# Fitting an antibody to an OmpR/PhoB-type domain

How do you bind a surface where acids, bases and exposed hydrophobic side chains sit close together? A charge that suits one neighbour may repel the next, and a greasy group that covers one patch may crowd another. That is the problem posed by our target, an OmpR/PhoB-type domain-containing protein from unclassified Candidatus Peregrinibacteria.

The target sequence, possibly one domain of the protein: MIATHQATPKEFLIKNVRAASPPASRVEANTFTVECGHLKIDMLTRRFFVGSNFIFLRNKEFSLITYFVKNIGRVVSRTQILEEVWDRNIFCPTNTVDVHVSSLRRKIKKHLKHDLIKTVHCVGYIFEI

The starting antibody Fv: VH: EVQLQESGPSLVKPSQTLSLTCSVTGDSITSETSNWIRKFPGNKLEYMGYISYKGRIYYNPSLESRISITRDTSKNQYYLQLNSVTTEDTATYFCARNTEIGPFVYWGQGTTLTVSS VL: QAVVTQESALTTSPGETVTLTCRSSTGAVGGMIIANWVQEKPDHLFTGLIGGTSKRVPGVPARFSGSLIGDKAALTITGAQTEDEAIYFCALLDDDHWVFGGGTKLTVL

This is the structural model for those sequences.
């Protein structure tokens, strides 16, 4: 988990919330919530919200939005995304990133009209609030 | 040519831990993802998990509480540990490696493990 | 949990074209669900045939091809040969989870 860039993200908030009580198994009780504009990401439970609305994400969609928020304001290439989210993508079709971005955009669009993930043609994507 | 060889015990008692080794020759285990797969009586395959070229680990959720996959890059070996085995873990265990084109291209011969008291 | 369904058995003859299919209970194959094919011959002789739904592994005979037919993955053997008698498993990758189908026993008579 690397949230730091050369520049401080403008609407990126890190919010640490102490867990009330852990389950029977020993887990470090550290609830980590990332807030970014209207987005809220609970890193411990892997839950994603737009405003107050819970949005069900596939595992890769969750990893993808987390990666975008971590790189807010920076262009990330499809190759960088495949390496960091798909662990080098040695047998994924070349369009797998685009399919997942399209799905993620569609899910966010149900609750927020502003497009947060913008295509940089022939390069990749940029996440901006 | 890439070759894989599984090794370990052929018999383990219920509640014990199964430990298997995959020895790889002809390629470095840090060049591609290394997998564990088992074949049950009745010819059903189950994907168990992998250790990626970078050392990232993924486990089948059905096994996550009991499985551990590790490696030793100096020996070019990777390992499977399965805790608290039952007779339902009786299977032939395979290691398999990916290539850039696809998963599960090179397989070992398999090692049959029986879990019995 | 995804259920991956394949034909249990198929019979063909040398020279004929045969197509094996693979379906996921969780959705259409293609897009987010990536299909791969492996072959098992006697004595646990496994080898990968197709990755990325349609990419033939180097060294695999050209008569093997992977494709999509509707919502299913398909393995087509164009001009089947007697040595193609084997069990063929599809492996679907969905969201980092690999699930194997039950395998198709292909008989070439």
């Amino acid at each position: 988990m690397i949230a730091t860039h050369q520049a401080t993200p403008k609407e990126f908030l890190i919010k640490n919330v102490r867990a009330a009580s852990p389950p029977a198994s020993r887990v470090e009780a550290n609830t980590f919530t990332v807030e970014c504009g209207h987005l809220k990401i609970d890193m411990l439970t892997r839950r994603f919200f737009v405003g107050s609305n819970f949005i069900f994400l596939r595992n890769k969609e969750f990893s993808l939005i987390t990666y975008f928020v971590k790189n807010i304001g920076r262009v990330v290439s499809r190759t960088q995304i495949l390496e960091e989210v798909w662990d080098r993508n040695i047998f994924c079709p070349t369009n797998t990133v685009d399919v997942h971005v399209s799905s993620l955009r569609r899910k966010i669009k149900k609750h927020l009209k502003h497009d947060l993930i913008k295509t940089v043609h022939c390069v990749g994507y940029i996440f901006e609030i | 040519e890439v070759q894989l060889q599984e090794s370990g015990p052929s018999l383990v008692k219920p509640s014990q831990t199964l430990s298997l080794t995959c020895s790889v020759t002809g390629d470095s285990i840090t060049s591609e993802t290394s997998n564990w797969i088992r074949k049950f009586p009745g010819n059903k395959l189950e994907y168990m998990g992998y250790i990626s070229y970078k050392g990232r680990i993924y486990y089948n959720p059905s096994l996550e509480s009991r499985i551990s996959i590790t490696r030793d890059t100096s020996k070019n070996q990777y390992y499977l540990q399965l805790n608290s085995v039952t007779t339902e873990d009786t299977a032939t265990y395979f290691c398999a490696r990916n290539t850039e084109i696809g998963p599960f291209v090179y397989w070992g011969q398999g090692t049959t493990l029986t879990v019995s008291s | 949990q995804a259920v991956v369904t394949q034909e249990s058995a198929l019979t063909t003859s040398p020279g004929e074209t045969v197509t094996l299919t693979c379906r996921s209970s969780t959705g259409a194959v293609g897009g987010m669900i990536i299909a791969n094919w492996v072959q098992e011959k006697p004595d646990h002789l496994f080898t990968g045939l197709i990755g990325g739904t349609s990419k033939r592994v180097p060294g695999v005979p050209a008569r093997f091809s992977g494709s999509l037919i509707g919502d299913k993955a398909a393995l087509t053997i164009t001009g089947a040969q007697t040595e193609d008698e084997a069990i063929y498993f599809c492996a679907l990758l969905d969201d980092d989870h690999w699930v194997f189908g039950g395998g198709t026993k292909l008989t070439v008579l």

Every structure and effect here comes from computation, and none has been confirmed by experiment. Binder residues carry HC or LC for the heavy or light chain, numbered sequentially along each; residues without a prefix are the target's. We compare each mutant with the current lead, the best design so far.

## The helix face and the charged edges

We begin with tryptophan in place of LC Met32, a CDR-L1 residue resting against Arg58, Val99 and His100. The predicted consequence for binding is no net change, so we keep methionine. The ring retains those partners and reaches Glu61 and Ser103, while LC Asp96 trades its salt bridge to Lys60 for a hydrogen bond to Asn59. Gains and losses may simply cancel.

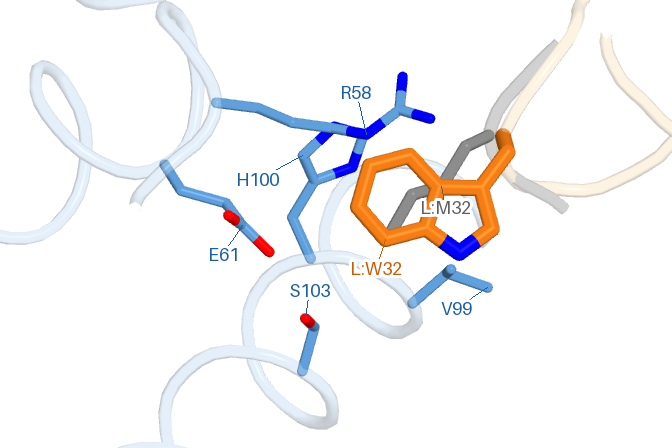
Tryptophan in place of LC Met32 near Arg58, Val99 and His100, with the old side chain gray (overlaid on the new pose), the new one orange and target residues blue. Each close-up shows one of several predicted models, with close polar atoms joined by dashes; the text follows the consensus of the predictions, so the two can differ.

Now put asparagine in place of both HC Arg56 and LC Asp95. The arginine, in CDR-H2, forms salt bridges with Glu84 and Asp87; the aspartate, in CDR-L3, lies along Arg58 and hydrogen-bonds to the backbone of Asn59 and Lys60. This mutant's predicted binding falls far below the current lead's. No reliable pose emerges. Each swap removes a charge that complements its surroundings, but we cannot apportion the blame.

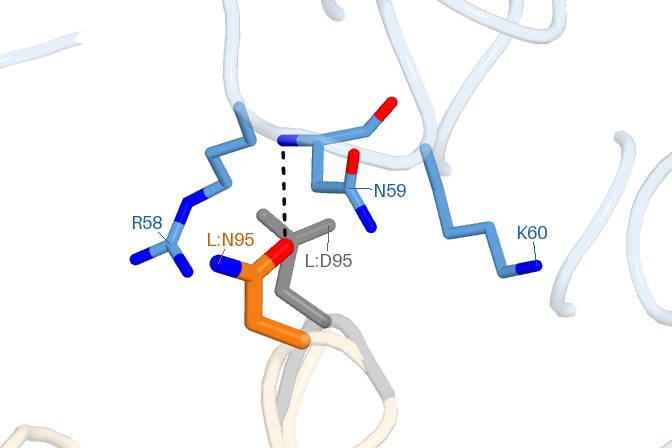
Asparagine in place of LC Asp95, with Arg58, Asn59 and Lys60.

Next is asparagine in place of HC Tyr53, which hydrogen-bonds to Glu83 and leans on Asp87 and Arg88. The swap likely makes the binder neither tighter nor looser, and tyrosine stays. Asparagine only grazes those residues, suggesting that the ring's contacts are dispensable here.

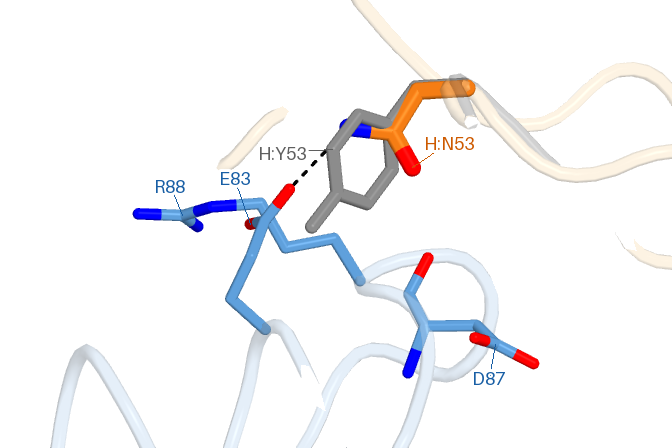
Asparagine in place of HC Tyr53, old binder overlaid, with Glu83, Asp87 and Arg88.

## Around Phe91 and Pro93

Consider leucine in place of LC Gly52, which sits in CDR-L2 and just brushes Phe91. With leucine, the binder is predicted to hold the target less firmly. The pose is too uncertain to read, though there may be little room for a side chain.

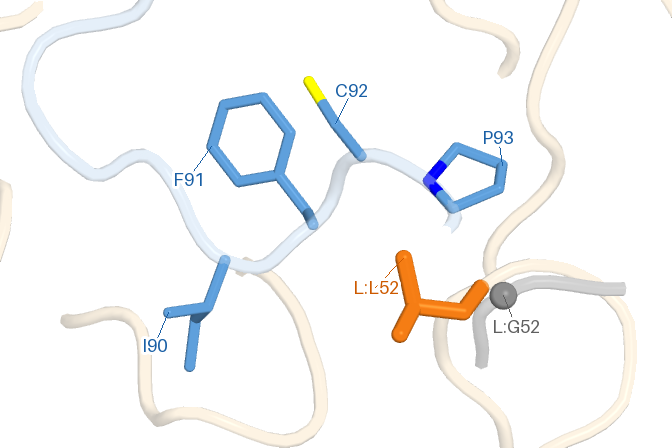
Leucine in place of LC Gly52, with the target stretch from Ile90 to Pro93.

In CDR-H3, we try arginine in place of HC Glu100 and lysine in place of HC Ile101, both in only faint contact with Phe91. What follows is a predicted enhancement of binding, and this mutant becomes the current lead. The pose shifts, the lysine still skims Phe91, the arginine approaches the like-charged Arg88, and HC Arg56 loses its bridge to Glu84. These contacts do not explain the gain, and neither swap can claim it alone.

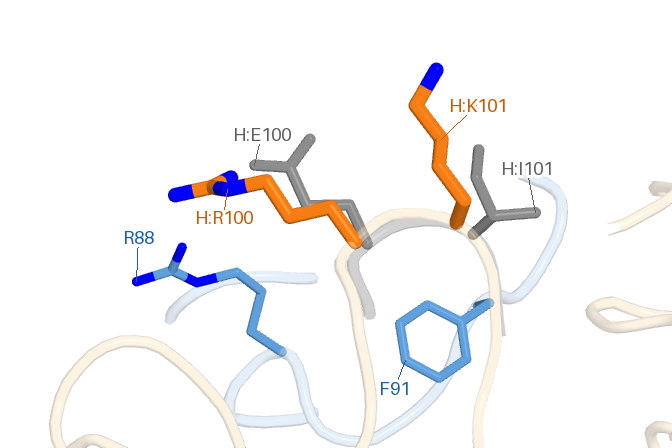
Arginine in place of HC Glu100 and lysine in place of HC Ile101, old binder overlaid, with Arg88 and Phe91.

Take methionine in place of HC Gly102 together with tyrosine in place of LC Gly52. Both glycines graze Phe91, and the LC one also grazes Pro93. In modelled binding, this mutant underperforms the current lead. Tyrosine settles against Cys92 and Pro93, but methionine finds no stable partner, and the shifted pose takes HC Pro103 off Phe91. Added bulk may be displacing existing packing.

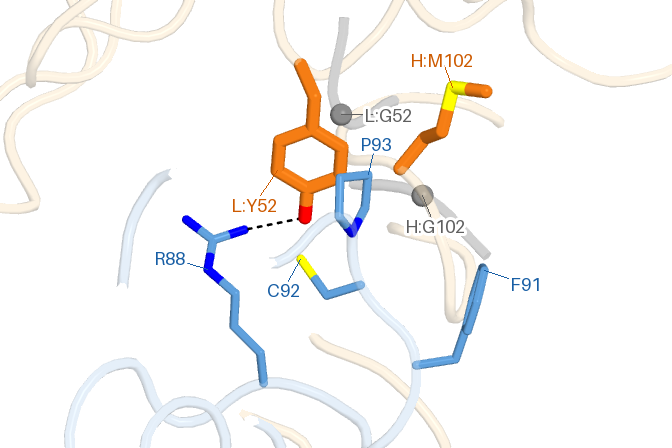
Tyrosine in place of LC Gly52 and methionine in place of HC Gly102, with Arg88, Phe91, Cys92 and Pro93.

Next door, we put asparagine in place of LC Thr53, which has no consistent contact with the target. This likely makes a tighter binder, and we carry it forward. Asparagine itself only brushes Pro93. However, the pose moves: the LC Gly31 backbone hydrogen-bonds to Thr96 and LC Lys55 meets Phe91, while HC Ser52 gives up a hydrogen bond to Asp87. The benefit seems indirect, through better seating of the light chain.

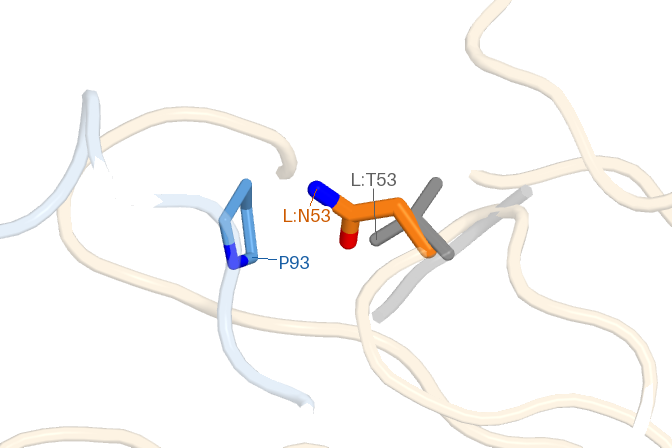
Asparagine in place of LC Thr53, with Pro93.

## The light-chain loops

What about leucine in place of LC Asp96? This aspartate forms a salt bridge with Lys60 but also sits near the like-charged Asp87. With leucine, the predicted grip on the target is weaker. The new side chain lies against Asn59 and Lys60, and LC Asp95 gains a hydrogen bond to Asn59. Apparently neither that nor relief of the repulsion repays the lost charge pairing.

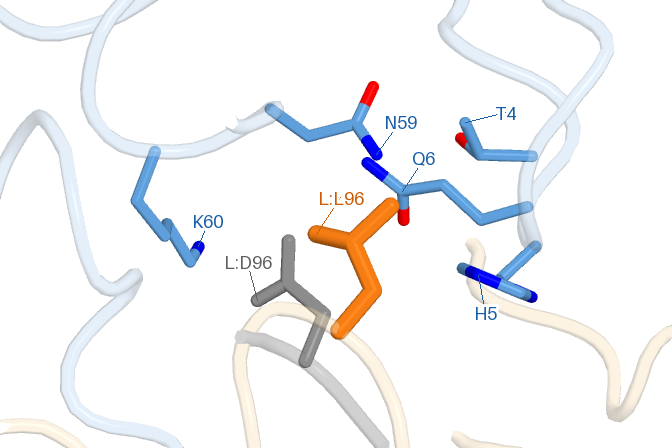
Leucine in place of LC Asp96, with Asn59, Lys60 and the target's Thr4, His5 and Gln6.

Now we introduce aspartate in place of LC Ile34, which covers Cys92 and Pro93, and threonine in place of LC Gly51, a framework residue at the fringe of Phe91. The predicted result is a severe impairment of binding. In a shifted pose, the aspartate pairs with Arg88 and HC Arg56 regains Glu84, but threonine makes no lasting contact, and HC Ser31, HC Ser52 and HC Tyr53 lose contacts with Arg88 or Asp87. Uncovering the nonpolar patch is a plausible cost, although the threonine could also be responsible.

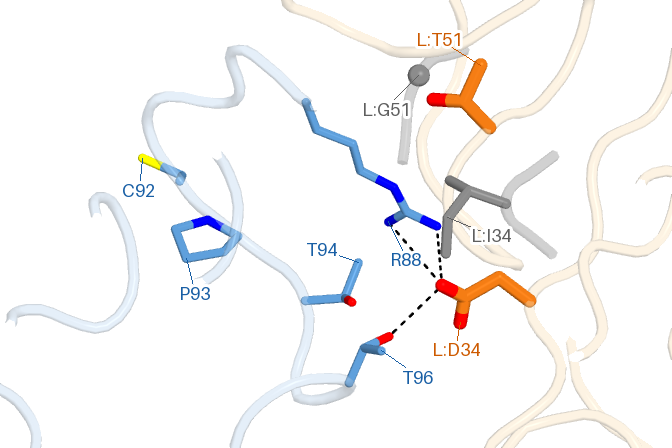
Aspartate in place of LC Ile34 and threonine in place of LC Gly51, with Arg88, Cys92, Pro93 and Thr96.

We return to the helix face with valine in place of LC Met32, still lying across Arg58, Val99 and His100. The valine mutant's computed binding trails the current lead's. Valine no longer reaches Val99, and the LC Gly31 bond to Thr96 and LC Lys55 packing on Phe91 disappear, though LC Gly52 gains a backbone hydrogen bond to Phe91. A short, branched side chain probably spans this surface poorly.

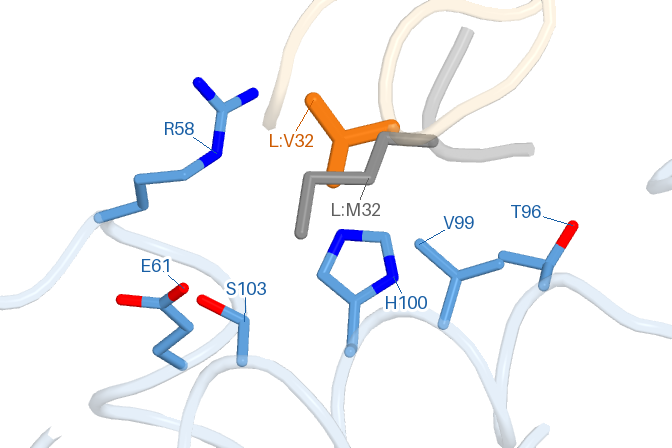
Valine in place of LC Met32, with Arg58, Thr96, Val99 and His100.

## CDR-H3 and its neighbours

Here is methionine in place of HC Gly102 on its own, again at the edge of Phe91. It likely makes a looser binder than the current lead. Methionine gets no better purchase on Phe91; as the pose shifts, HC Asn98 moves onto that ring, LC Lys55 leaves it, and HC Ser52 leaves Asp87. The loop may need glycine's small size or backbone freedom.

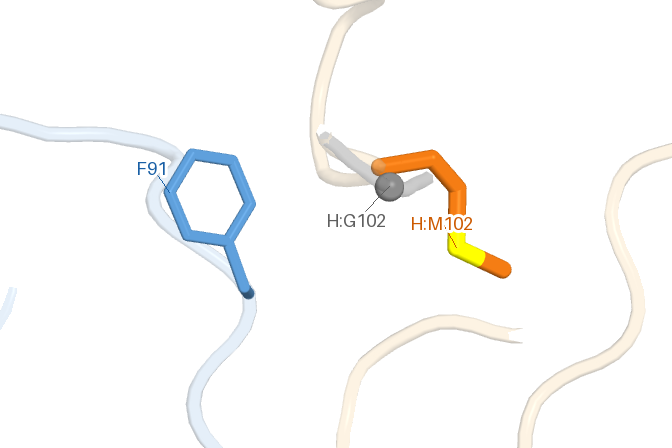
Methionine in place of HC Gly102, with Phe91.

Next come tyrosine in place of HC Arg100, which by now rests on Ile90, and alanine in place of LC Asp96, the partner of Lys60. With both, the binder is expected to hold the target far less firmly. Tyrosine merely skims Phe91, and alanine hardly reaches Lys60. LC Leu93 picks up Ile90 in the altered pose, but the bond to Thr96 goes. Losing the salt bridge probably contributes, though the swaps cannot be separated here.

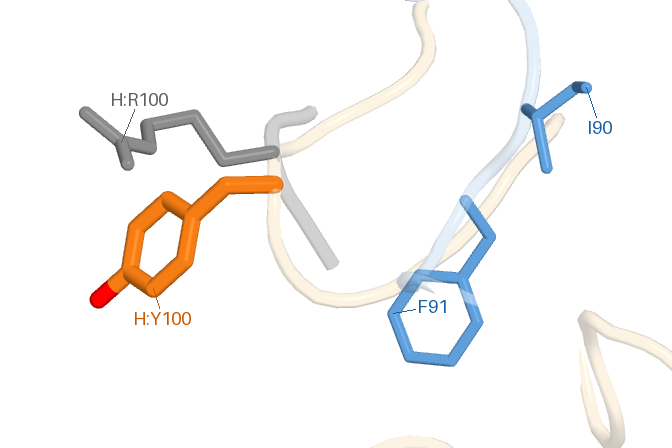
Tyrosine in place of HC Arg100, with Ile90 and Phe91.

We try arginine in place of HC Ser52, which contacts Asp87, and tryptophan in place of HC Pro103, which contacts Phe91. The modelled effect on binding is an impairment. The new arginine only brushes Trp86 and Asp87, tryptophan lands on Ile90, and HC Arg56 loses its bridge to Asp87. Either large side chain might be pushing the binder out of register.

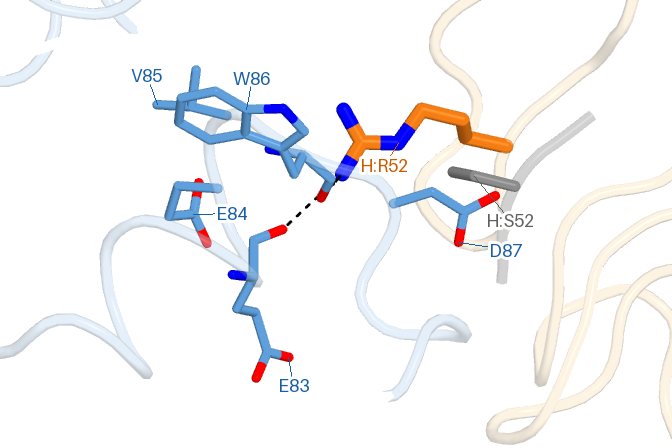
Arginine in place of HC Ser52, with the target stretch from Glu83 to Asp87.

Now isoleucine goes in place of HC Arg100, the neighbour of Ile90. This mutant is predicted to bind less well than the current lead. Isoleucine has only slight contact with Phe91. The pose moves, and despite new contacts, including a bridge from HC Lys54 to Asp87, LC Gly31 lets go of Thr96 and LC Lys55 of Phe91. Arginine's long stem may help position the binder in a way that neither isoleucine nor tyrosine reproduces.

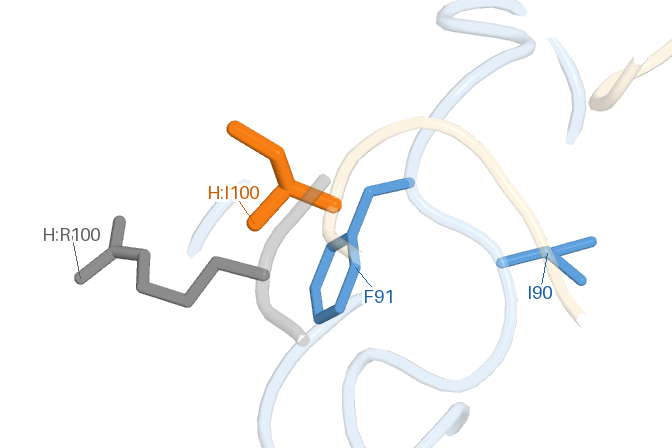
Isoleucine in place of HC Arg100, with Ile90 and Phe91.

## The helix face and the adjoining loop

Consider a conservative swap, leucine in place of LC Met32, against Arg58, Val99 and His100. The binder likely becomes looser. Leucine keeps the same partners, yet the neighbouring LC Gly31 loses its bond to Thr96, just as with valine. Shorter branched chains may seat this loop less well than methionine; the longer tryptophan is tolerated, albeit in the starting design.

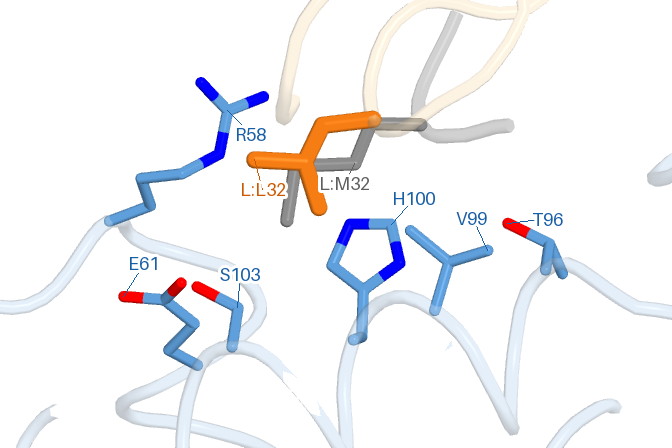
Leucine in place of LC Met32, with Arg58, Thr96, Val99 and His100.

Next, aspartate goes in place of HC Asn98, lightly touching Asn89 and Phe91, and tyrosine in place of LC Trp98, which lies against Phe91. With this pair, the binder is predicted to hold the target more firmly, giving us a new lead. The aspartate forms a salt bridge with Arg88, and the tyrosine packs against and hydrogen-bonds to Asn89. As the pose shifts, Arg88 also gains hydrogen bonds from HC Asn35 and HC Tyr47 and packing from HC Thr33, while HC Ser31, HC Ser52 and HC Tyr53 lose contacts. A polar pocket for Arg88 is a plausible explanation, but the credit belongs to the pair.

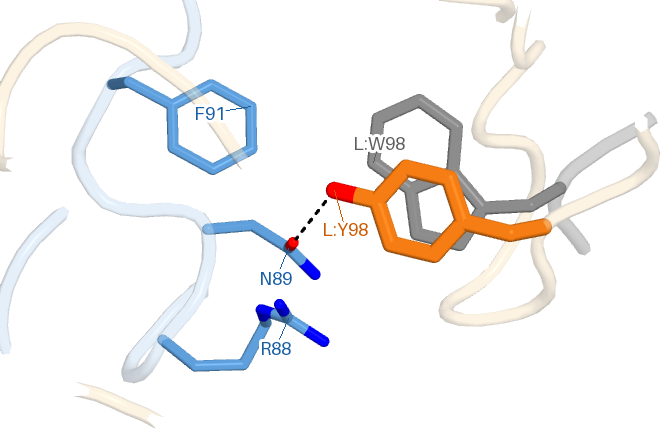
Tyrosine in place of LC Trp98, with Arg88, Asn89 and Phe91.

Then we put lysine in place of HC Thr33, which flanks Arg88, and glutamate in place of HC Gly102, beside Phe91. What follows is a predicted weakening of binding. Lysine hydrogen-bonds to Asn89, and glutamate only grazes Phe91. HC Ser52 and HC Tyr53 re-engage in the shifted pose, but Arg88 loses HC Asn35, HC Tyr47 and HC Tyr50. A positive charge may disrupt the arginine's pocket, and replacing the glycine may add its own cost.

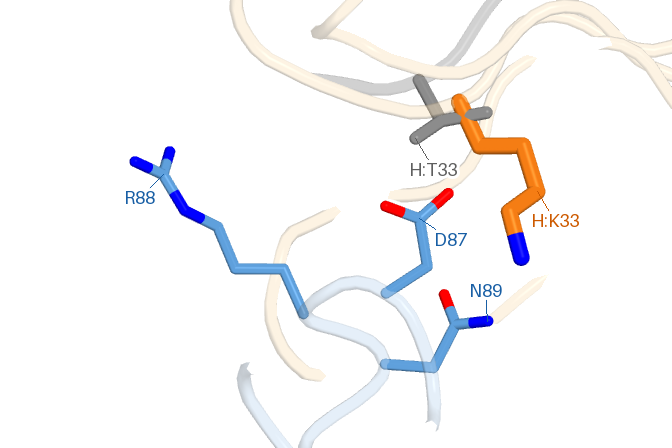
Lysine in place of HC Thr33, with Asp87, Arg88 and Asn89.

## What this surface asks of a binder

The best design overall carries HC Asp98, HC Arg100, HC Lys101, LC Asn53 and LC Tyr98. It is predicted to bind far better than the start, with a confidently modelled interface.

Its sequence: VH: EVQLQESGPSLVKPSQTLSLTCSVTGDSITSETSNWIRKFPGNKLEYMGYISYKGRIYYNPSLESRISITRDTSKNQYYLQLNSVTTEDTATYFCARDTRKGPFVYWGQGTTLTVSS VL: QAVVTQESALTTSPGETVTLTCRSSTGAVGGMIIANWVQEKPDHLFTGLIGGNSKRVPGVPARFSGSLIGDKAALTITGAQTEDEAIYFCALLDDDHYVFGGGTKLTVL

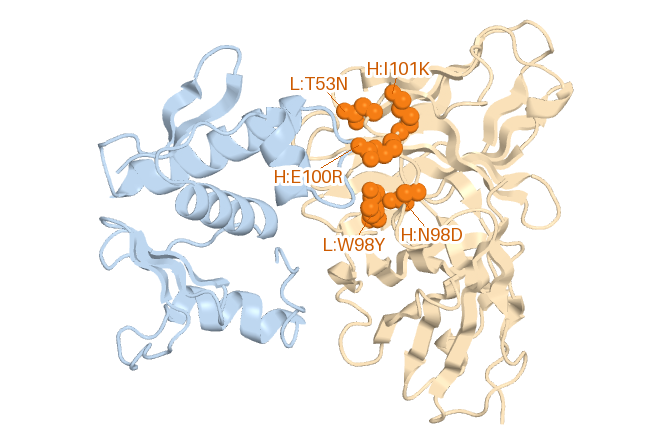
The whole final complex, target pale blue and binder pale orange, with side chains that differ from the start as orange spheres.

The predictions favor matching charges locally. Arg88 sits with an acid at HC Asp98, hydrogen-bonding partners at HC Asn35 and HC Tyr47, and packing from HC Thr33 and HC Tyr50. Beside it, Asp87 pairs with HC Arg56, and Asn89 with the polar aromatic LC Tyr98. The basic stretch from Arg58 to Lys60 suits the acidic run of LC Asp94, LC Asp95 and LC Asp96.

On the nonpolar patches, they favor a long, flexible LC Met32 over Val99 and His100, LC Ile34 over Cys92 and Pro93, and compact HC Pro103 against Phe91. HC Arg100 and LC Asn53 seem to help by setting the pose, which includes the LC Gly31 bond to Thr96.

They argue against bulk at LC Gly52 or HC Gly102, shorter branched side chains at LC Met32, and removing the acid at LC Asp96. Above all, avoid adding a contact at the expense of the surrounding fit: several mutants here gain a salt bridge or hydrogen bond and are still predicted to bind more weakly.